# Tuning a nanobody against a Bradyrhizobium PepSY protein

A lone tyrosine is the only aromatic residue at this site on a PepSY domain-containing protein from Bradyrhizobium. It belongs to a set of strands, next to helices that display leucines, valines and several arginines. A script mutated a nanobody (VHH) against this surface, building each candidate from the incumbent, the best design so far. All structures and binding changes here are computed predictions, not experimental observations.

Target sequence: MRVTAVAMLISTAASAATVAREDDRERRDAVRRAVEAGDVLPLSQILPRLRGRVAGDVTGIDVERQRGRWRYEFRVIGRDGRVREVYVDARSGEIERIEEK

Starting nanobody: QVQLVESGGGLVQPGGSLRLSCAASGSIIIILASGWYRQAPGKQRELVAHISYSDNTNYADSVKGRFTISRDNAKNTVYLQMNSLKPEDTAVYYCNENYAYANGLGPGGSLDGTSWGQGTQVTVSS

Predicted complex (target, then binder):
Amino acid sequence: MRVTAVAMLISTAASAATVAREDDRERRDAVRRAVEAGDVLPLSQILPRLRGRVAGDVTGIDVERQRGRWRYEFRVIGRDGRVREVYVDARSGEIERIEEK
Amino acid sequence: QVQLVESGGGLVQPGGSLRLSCAASGSIIIILASGWYRQAPGKQRELVAHISYSDNTNYADSVKGRFTISRDNAKNTVYLQMNSLKPEDTAVYYCNENYAYANGLGPGGSLDGTSWGQGTQVTVSS
């Protein structure tokens, strides 16, 4: 088990790690509720659309709430070897932006 | 909770064939990438074959032309067809899958996950 430690903040590092875990759980619970409520499209509806629109392989998935809206973030490695971040509006399934890394 | 179950291993003579299967069960998933790995006694686990979300395949040099990885997304199953087997192919074969949860979040609220199977023994001897 890896324990994150931050210099000079060892006592707060333990507290920070605990708060980070709780924040992650709260975010994940909010996402679950959003999917159940129909405010976020499930990945079964999103991923096939990416395969047809973005050339490459999905290697990572995240979701965040930004300015009151849910957004999927996909890490995609293209056939050319370039890494792209693909941002998808989670309610509509529309690609908002593709960012080359 | 996603469980991977390998099958199709066994004892075969040199020159023979086996087909390994890796089936996923538990949560409904979308396979992002799958790989077959093998480990002989006293050796490190090595990649044998890999298939990406876009169906790009990669093989270890030692198996090219003899092994074929494929998948059936409808069955959530990945296969390794092994032809022209040699004694050096003797190992425990493991499948590994990276996947997304199709209809929501998995255990602990994750959007995706990685799982290993328990392994299936392949023995090639005369």

Numbering runs sequentially along each chain, not by an antibody scheme. In the starting model, the nanobody's CDR1 and CDR2 loops gathered around target L47, R51, D57 and V58. Its long CDR3 reached from target S44 to the helix bearing R28, V31 and R32, and on to that tyrosine, Y72.

1. Y53R+A102I+L111Y was computed to be highly unfavorable. In the incumbent, binder Y53 lay against target L47, R51 and V58, the backbone of binder A102 hydrogen-bonded to target L43 and S44, and binder L111 nestled among target L43, I61, D62, V63 and Y72. The candidate could not be placed reliably on the target. Added charge or bulk may have spoiled the fit, but no single mutation can be blamed.

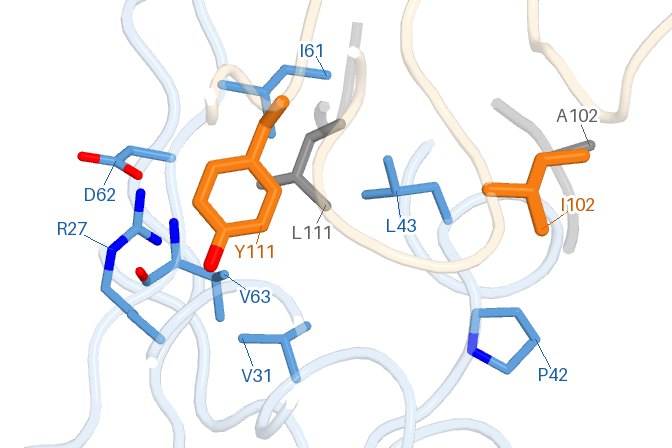
L111Y and A102I laid onto the incumbent's pose near target L43, I61 and V63, with old side chains in gray, new ones in orange and target residues in blue. In every panel, a dashed line is a polar contact in that particular model; a bond that most other predictions lack is treated as absent in the text.

2. With I30V+L32Y, predicted affinity fell sharply. These CDR1 residues had shared target L47, with I30 also covering target L43 and S44, and L32 reaching target V58. No dependable arrangement of the new complex emerged. Shortening one side chain while enlarging the other plausibly upset a close hydrophobic fit.

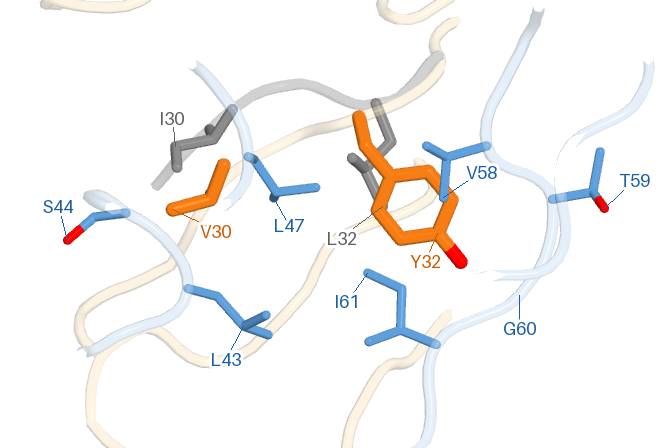
I30V and L32Y beside target L43, S44, L47 and V58.

3. S110T ranked about level with the incumbent and was not kept. Neither serine nor threonine made lasting contact with the target from this CDR3 position, which probably explains why an extra methyl group mattered so little.

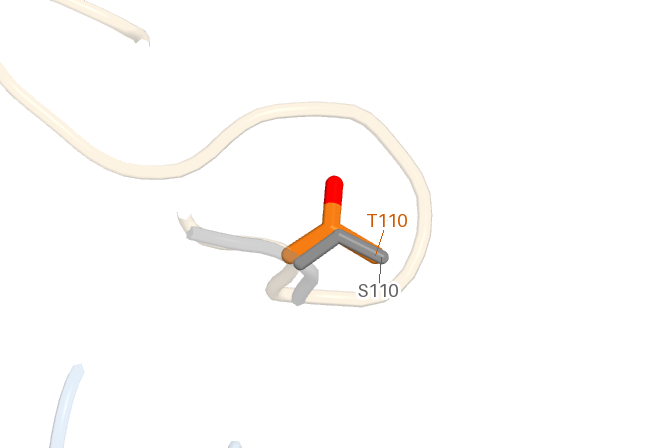
S110T, with no target residue close enough to be drawn.

4. G108R left predicted affinity essentially unchanged. The CDR3 glycine had hydrogen-bonded through its backbone to target R28, whereas arginine only grazed target D24 and R28. A bond from the backbone of binder A102 to target S44 also disappeared. The new charge found no firm partner, and the starting design stayed.

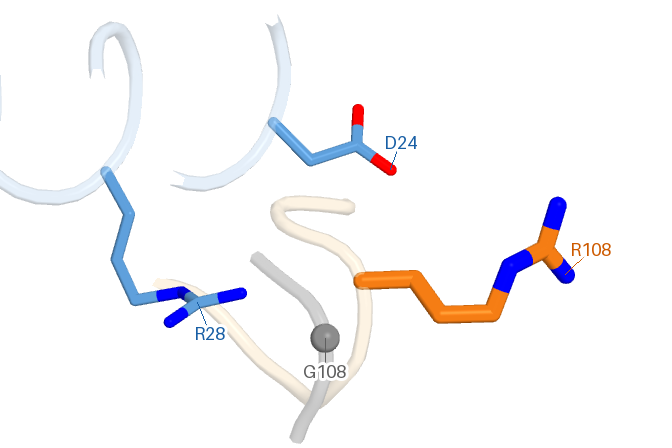
G108R near target D24 and R28, with the old binder laid onto the new pose.

5. L111F was computed to be neutral. Phenylalanine retained all of leucine's target neighbors and added V31, while binder D112 came to rest on target I61. Over in CDR2, S52 and Y53 lost their contacts with target D57. The pocket apparently had room for a ring, but there was no net benefit, and leucine remained.

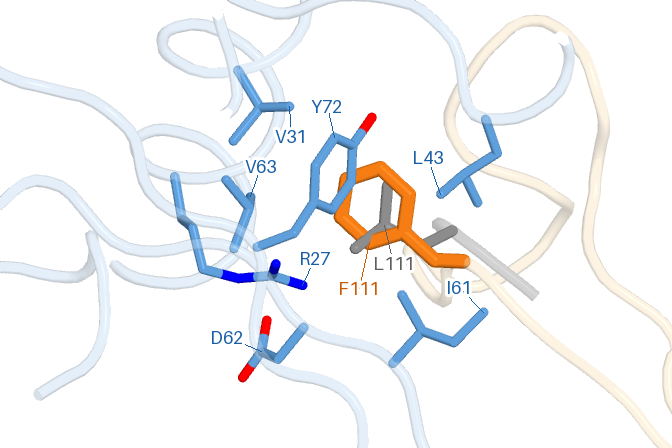
L111F among target V31, L43, I61, D62, V63 and Y72.

6. The S54T+Y101R+L111A candidate was expected to be a much weaker binder. Previously, binder S54 had hydrogen-bonded to target D57, binder Y101 had brushed target L43, and binder L111 had occupied the pocket by target Y72. The new model was too uncertain to yield contacts. Alanine would probably leave that pocket underfilled, though either accompanying mutation could also have hurt.

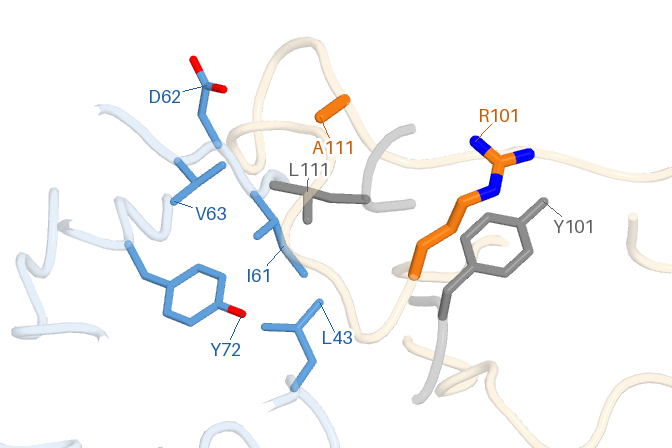
L111A and Y101R laid onto the incumbent's pose, with target L43, I61, D62, V63 and Y72.

7. A33G+G108D ranked better and became the incumbent. Position 33 in CDR1 had no stable target contact before or after. At position 108, a backbone hydrogen bond to target R28 gave way to a glancing touch, and binder N103 lost its bond to target S44. These contacts do not explain the gain. Aspartate may suit the arginine-rich helix nearby, but no salt bridge appeared, and neither mutation was tried alone.

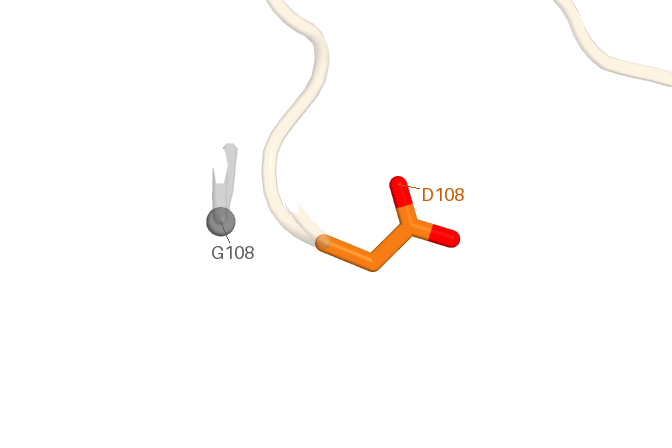
G108D, with no target residue within drawing distance.

8. Predicted affinity fell steeply with Y101G. The CDR3 tyrosine had only skimmed target L43, yet without it the nanobody had no convincing placement. So light a contact hardly accounts for the loss. One possibility is that the ring supported the shape of the loop, which flexible glycine could not maintain.

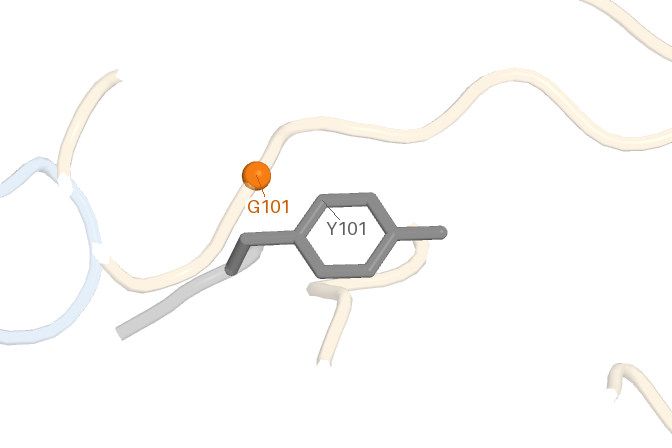
Y101G, with no target residue near enough to appear.

9. S54D was computed to be favorable and was carried forward. Serine had hydrogen-bonded to target D57 through both its side chain and its backbone. Aspartate instead leaned on target A55 and formed a salt bridge with target R79. A negative charge would be a poor partner for D57, so the benefit probably came from this part of CDR2 engaging the neighboring target loops.

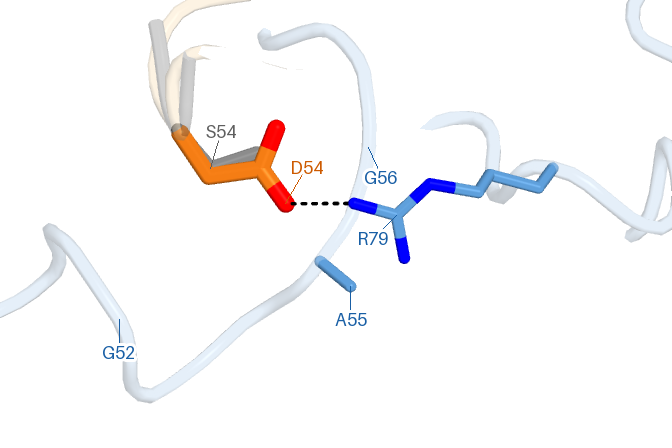
S54D with target G52, A55, G56 and R79, the old binder laid onto the new pose.

10. D55G+A102V+T114N ranked worse. Binder D55 gave up a faint contact with target R51, and position 114 stayed clear of the target. Where A102 had made backbone hydrogen bonds to target L43 and S44, valine merely brushed them and P42. The backbone of binder Y53 also lost its bond to R51. A branched side chain may have held CDR3 away from the helix, although valine's effect was not isolated.

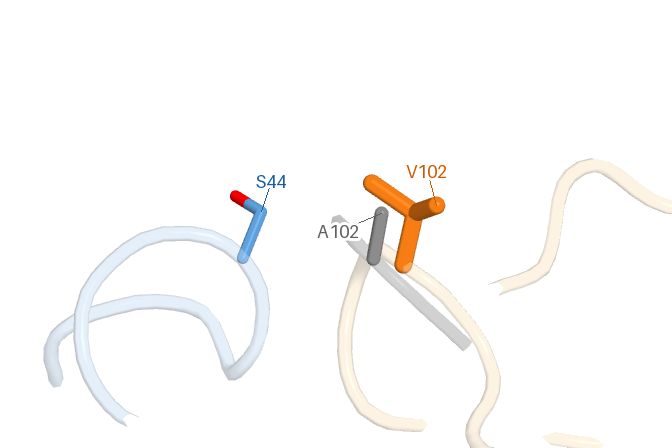
A102V next to target S44.

11. A far weaker binder was expected from N58Y+Y101S+L105P. Binder position 58 remained out of contact, and serine at 101 touched target L43 as lightly as tyrosine had. Leucine at 105 had covered target R28, V31 and R32, while proline reached only V31. The salt bridge between binder D54 and target R79 vanished too. Given the Y101G result, removal of the tyrosine is a reasonable suspect.

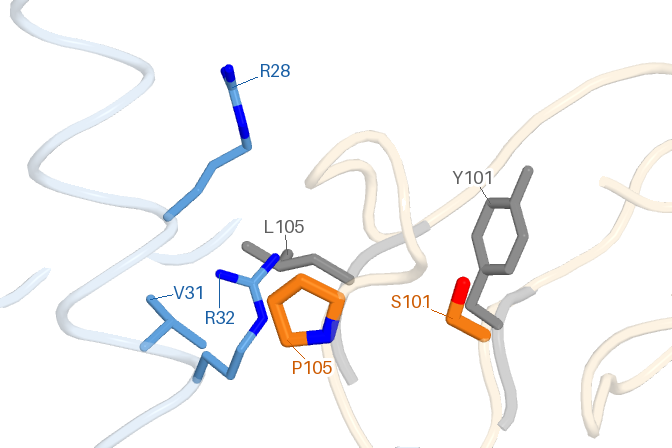
L105P and Y101S with target R28, V31 and R32.

12. Predicted affinity fell with N103S. The CDR3 asparagine had sat loosely against target V35, P42 and S44, and the shorter serine no longer reached S44. That small difference offers only a tentative explanation.

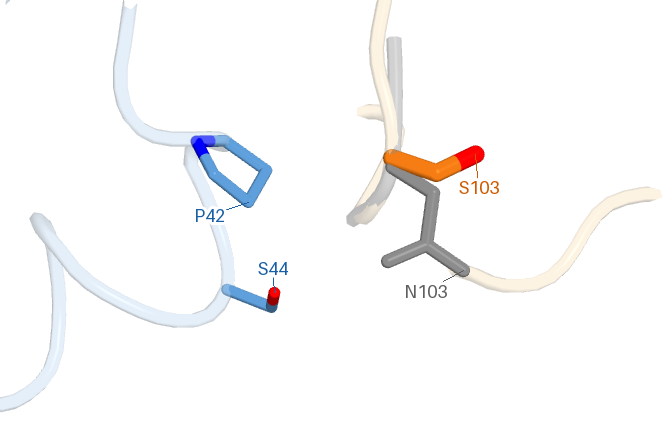
N103S beside target P42 and S44.

13. L105M was computed to be unfavorable. Methionine preserved leucine's contacts with target R28 and V31 but missed R32. Elsewhere, binder A102 lost a backbone bond to target S44, and binder L111 drew away from target L43. The longer, more flexible side chain may have shifted how CDR3 sat.

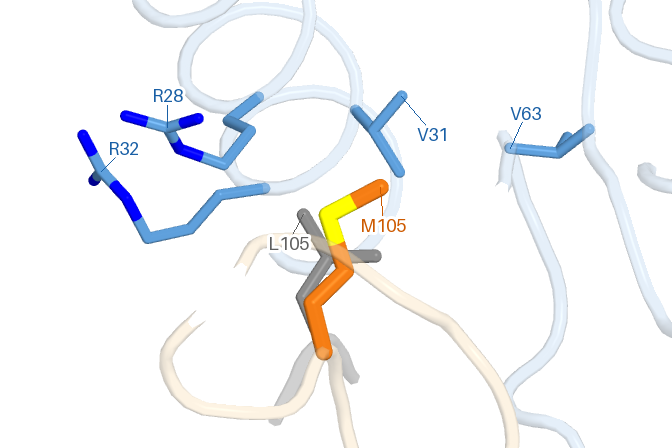
L105M with target R28, V31, R32 and V63.

14. With N98Y+N103S+L105P, predicted affinity rose, and all three mutations entered the incumbent. Binder N98 had scarcely reached target V58, but tyrosine lay along V58 and T59 and hydrogen-bonded to the backbone of target G60. Binder S103 remained loosely against target V35 and P42. Proline gave up target R28 but held V31 and R32, and the backbones of binder P105 and G106 both bonded to R32. Binder D55 gained a salt bridge with target R51, while binder D112 left target G60. Since N103S had hurt alone and L105P had appeared in a poor candidate, the tyrosine's longer reach is a tempting explanation, but the mutations may have depended on one another.

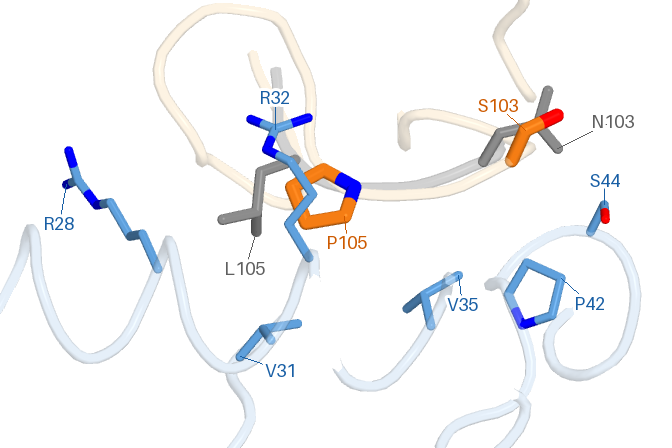
L105P and N103S with target R28, V31, R32, V35, P42 and S44.

15. A100S+Y101H was expected to give a weaker binder. Both CDR3 positions kept their marginal contacts, 100 with target L43, L47 and I61, and 101 with L43. However, binder L32 lost target V58, and binder L111 lost target Y72. More polar side chains beside this hydrophobic surface may have disturbed the packing indirectly.

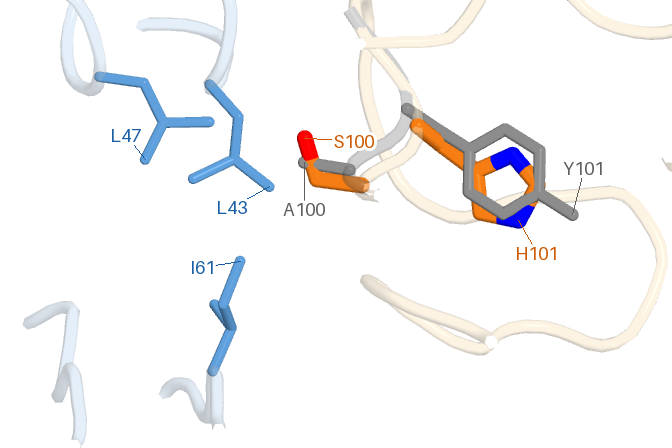
A100S and Y101H near target L43, L47 and I61.

16. T57F ranked much the same as the incumbent and was not adopted. Neither side chain engaged the target from this CDR2 position, so the ring presumably had nothing to cover. Binder D54 stopped resting against target G56, at no evident cost.

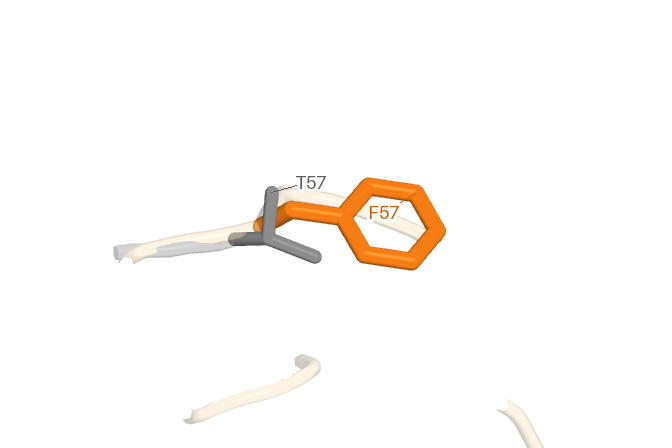
T57F, with no target residue close enough to show.

17. D54S+G109Y+L111K was computed to be strongly unfavorable. In the incumbent, binder D54 lay against target G56 and bonded to its backbone, whereas serine only grazed target R51. Tyrosine at 109 settled on target R27 and R28, where glycine had lightly touched R28 and R32. Lysine at 111 kept target I61, D62 and V63 and formed a salt bridge with D62, but lost Y72. Binder P105's packing and G106's hydrogen bond with target R32 also went. Putting a charge in a largely hydrophobic pocket may have been costly, though the three effects cannot be separated.

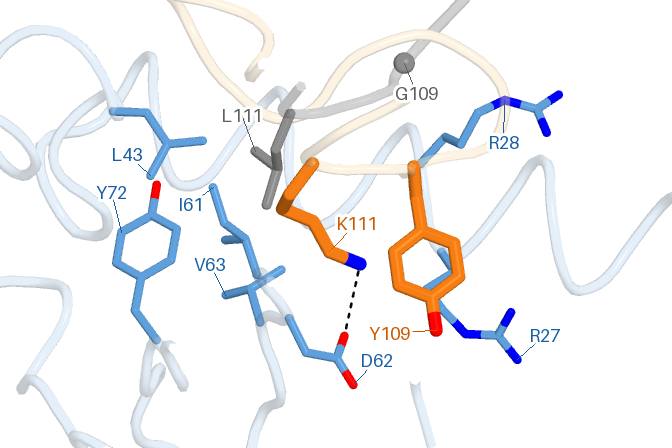
L111K and G109Y with target R27, R28, I61, D62, V63 and Y72.

The best design overall was candidate 14, which carried A33G+S54D+N98Y+N103S+L105P+G108D. It ranked far better than the starting nanobody, and its interface was predicted with confidence.

Final nanobody: QVQLVESGGGLVQPGGSLRLSCAASGSIIIILGSGWYRQAPGKQRELVAHISYDDNTNYADSVKGRFTISRDNAKNTVYLQMNSLKPEDTAVYYCNEYYAYASGPGPDGSLDGTSWGQGTQVTVSS

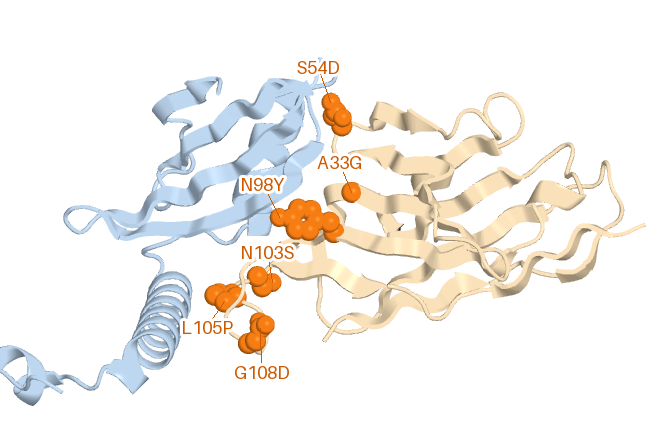
The whole final complex, with the target in pale blue, the binder in pale orange and side chains that differ from the start as orange spheres.

Against this target, the predictions favor hydrophobic anchors surrounded by polar contacts. Binder I30, L32 and Y53 carried the interface around target L47, with two aliphatic side chains and a tyrosine that also made hydrogen bonds. The pocket by target I61, V63 and Y72 suited leucine or phenylalanine at binder position 111. The favored CDR3 also combined tyrosine at 98 along the target's V58 to G60 strand, a small alanine at 102 with its backbone bonded to target S44, and proline at 105 against target V31 and R32.

Near the target's arginines, the predictions lean toward acidic residues. Aspartate at binder position 54 has the clearest support, although in the final model it contacted target G56 and binder N56 bonded to target R79. Binder D55 paired with target R51, and the backbone of binder D108 bonded to target R28.

The predictions also favor keeping binder Y101 despite its slight contact, since every candidate that replaced it ranked worse. They argue against methionine at 105 and against N103S on its own. With less certainty, because these mutations came in groups, they discourage branched residues at 102, reshaping the I30 and L32 pair, and alanine, lysine or tyrosine at 111.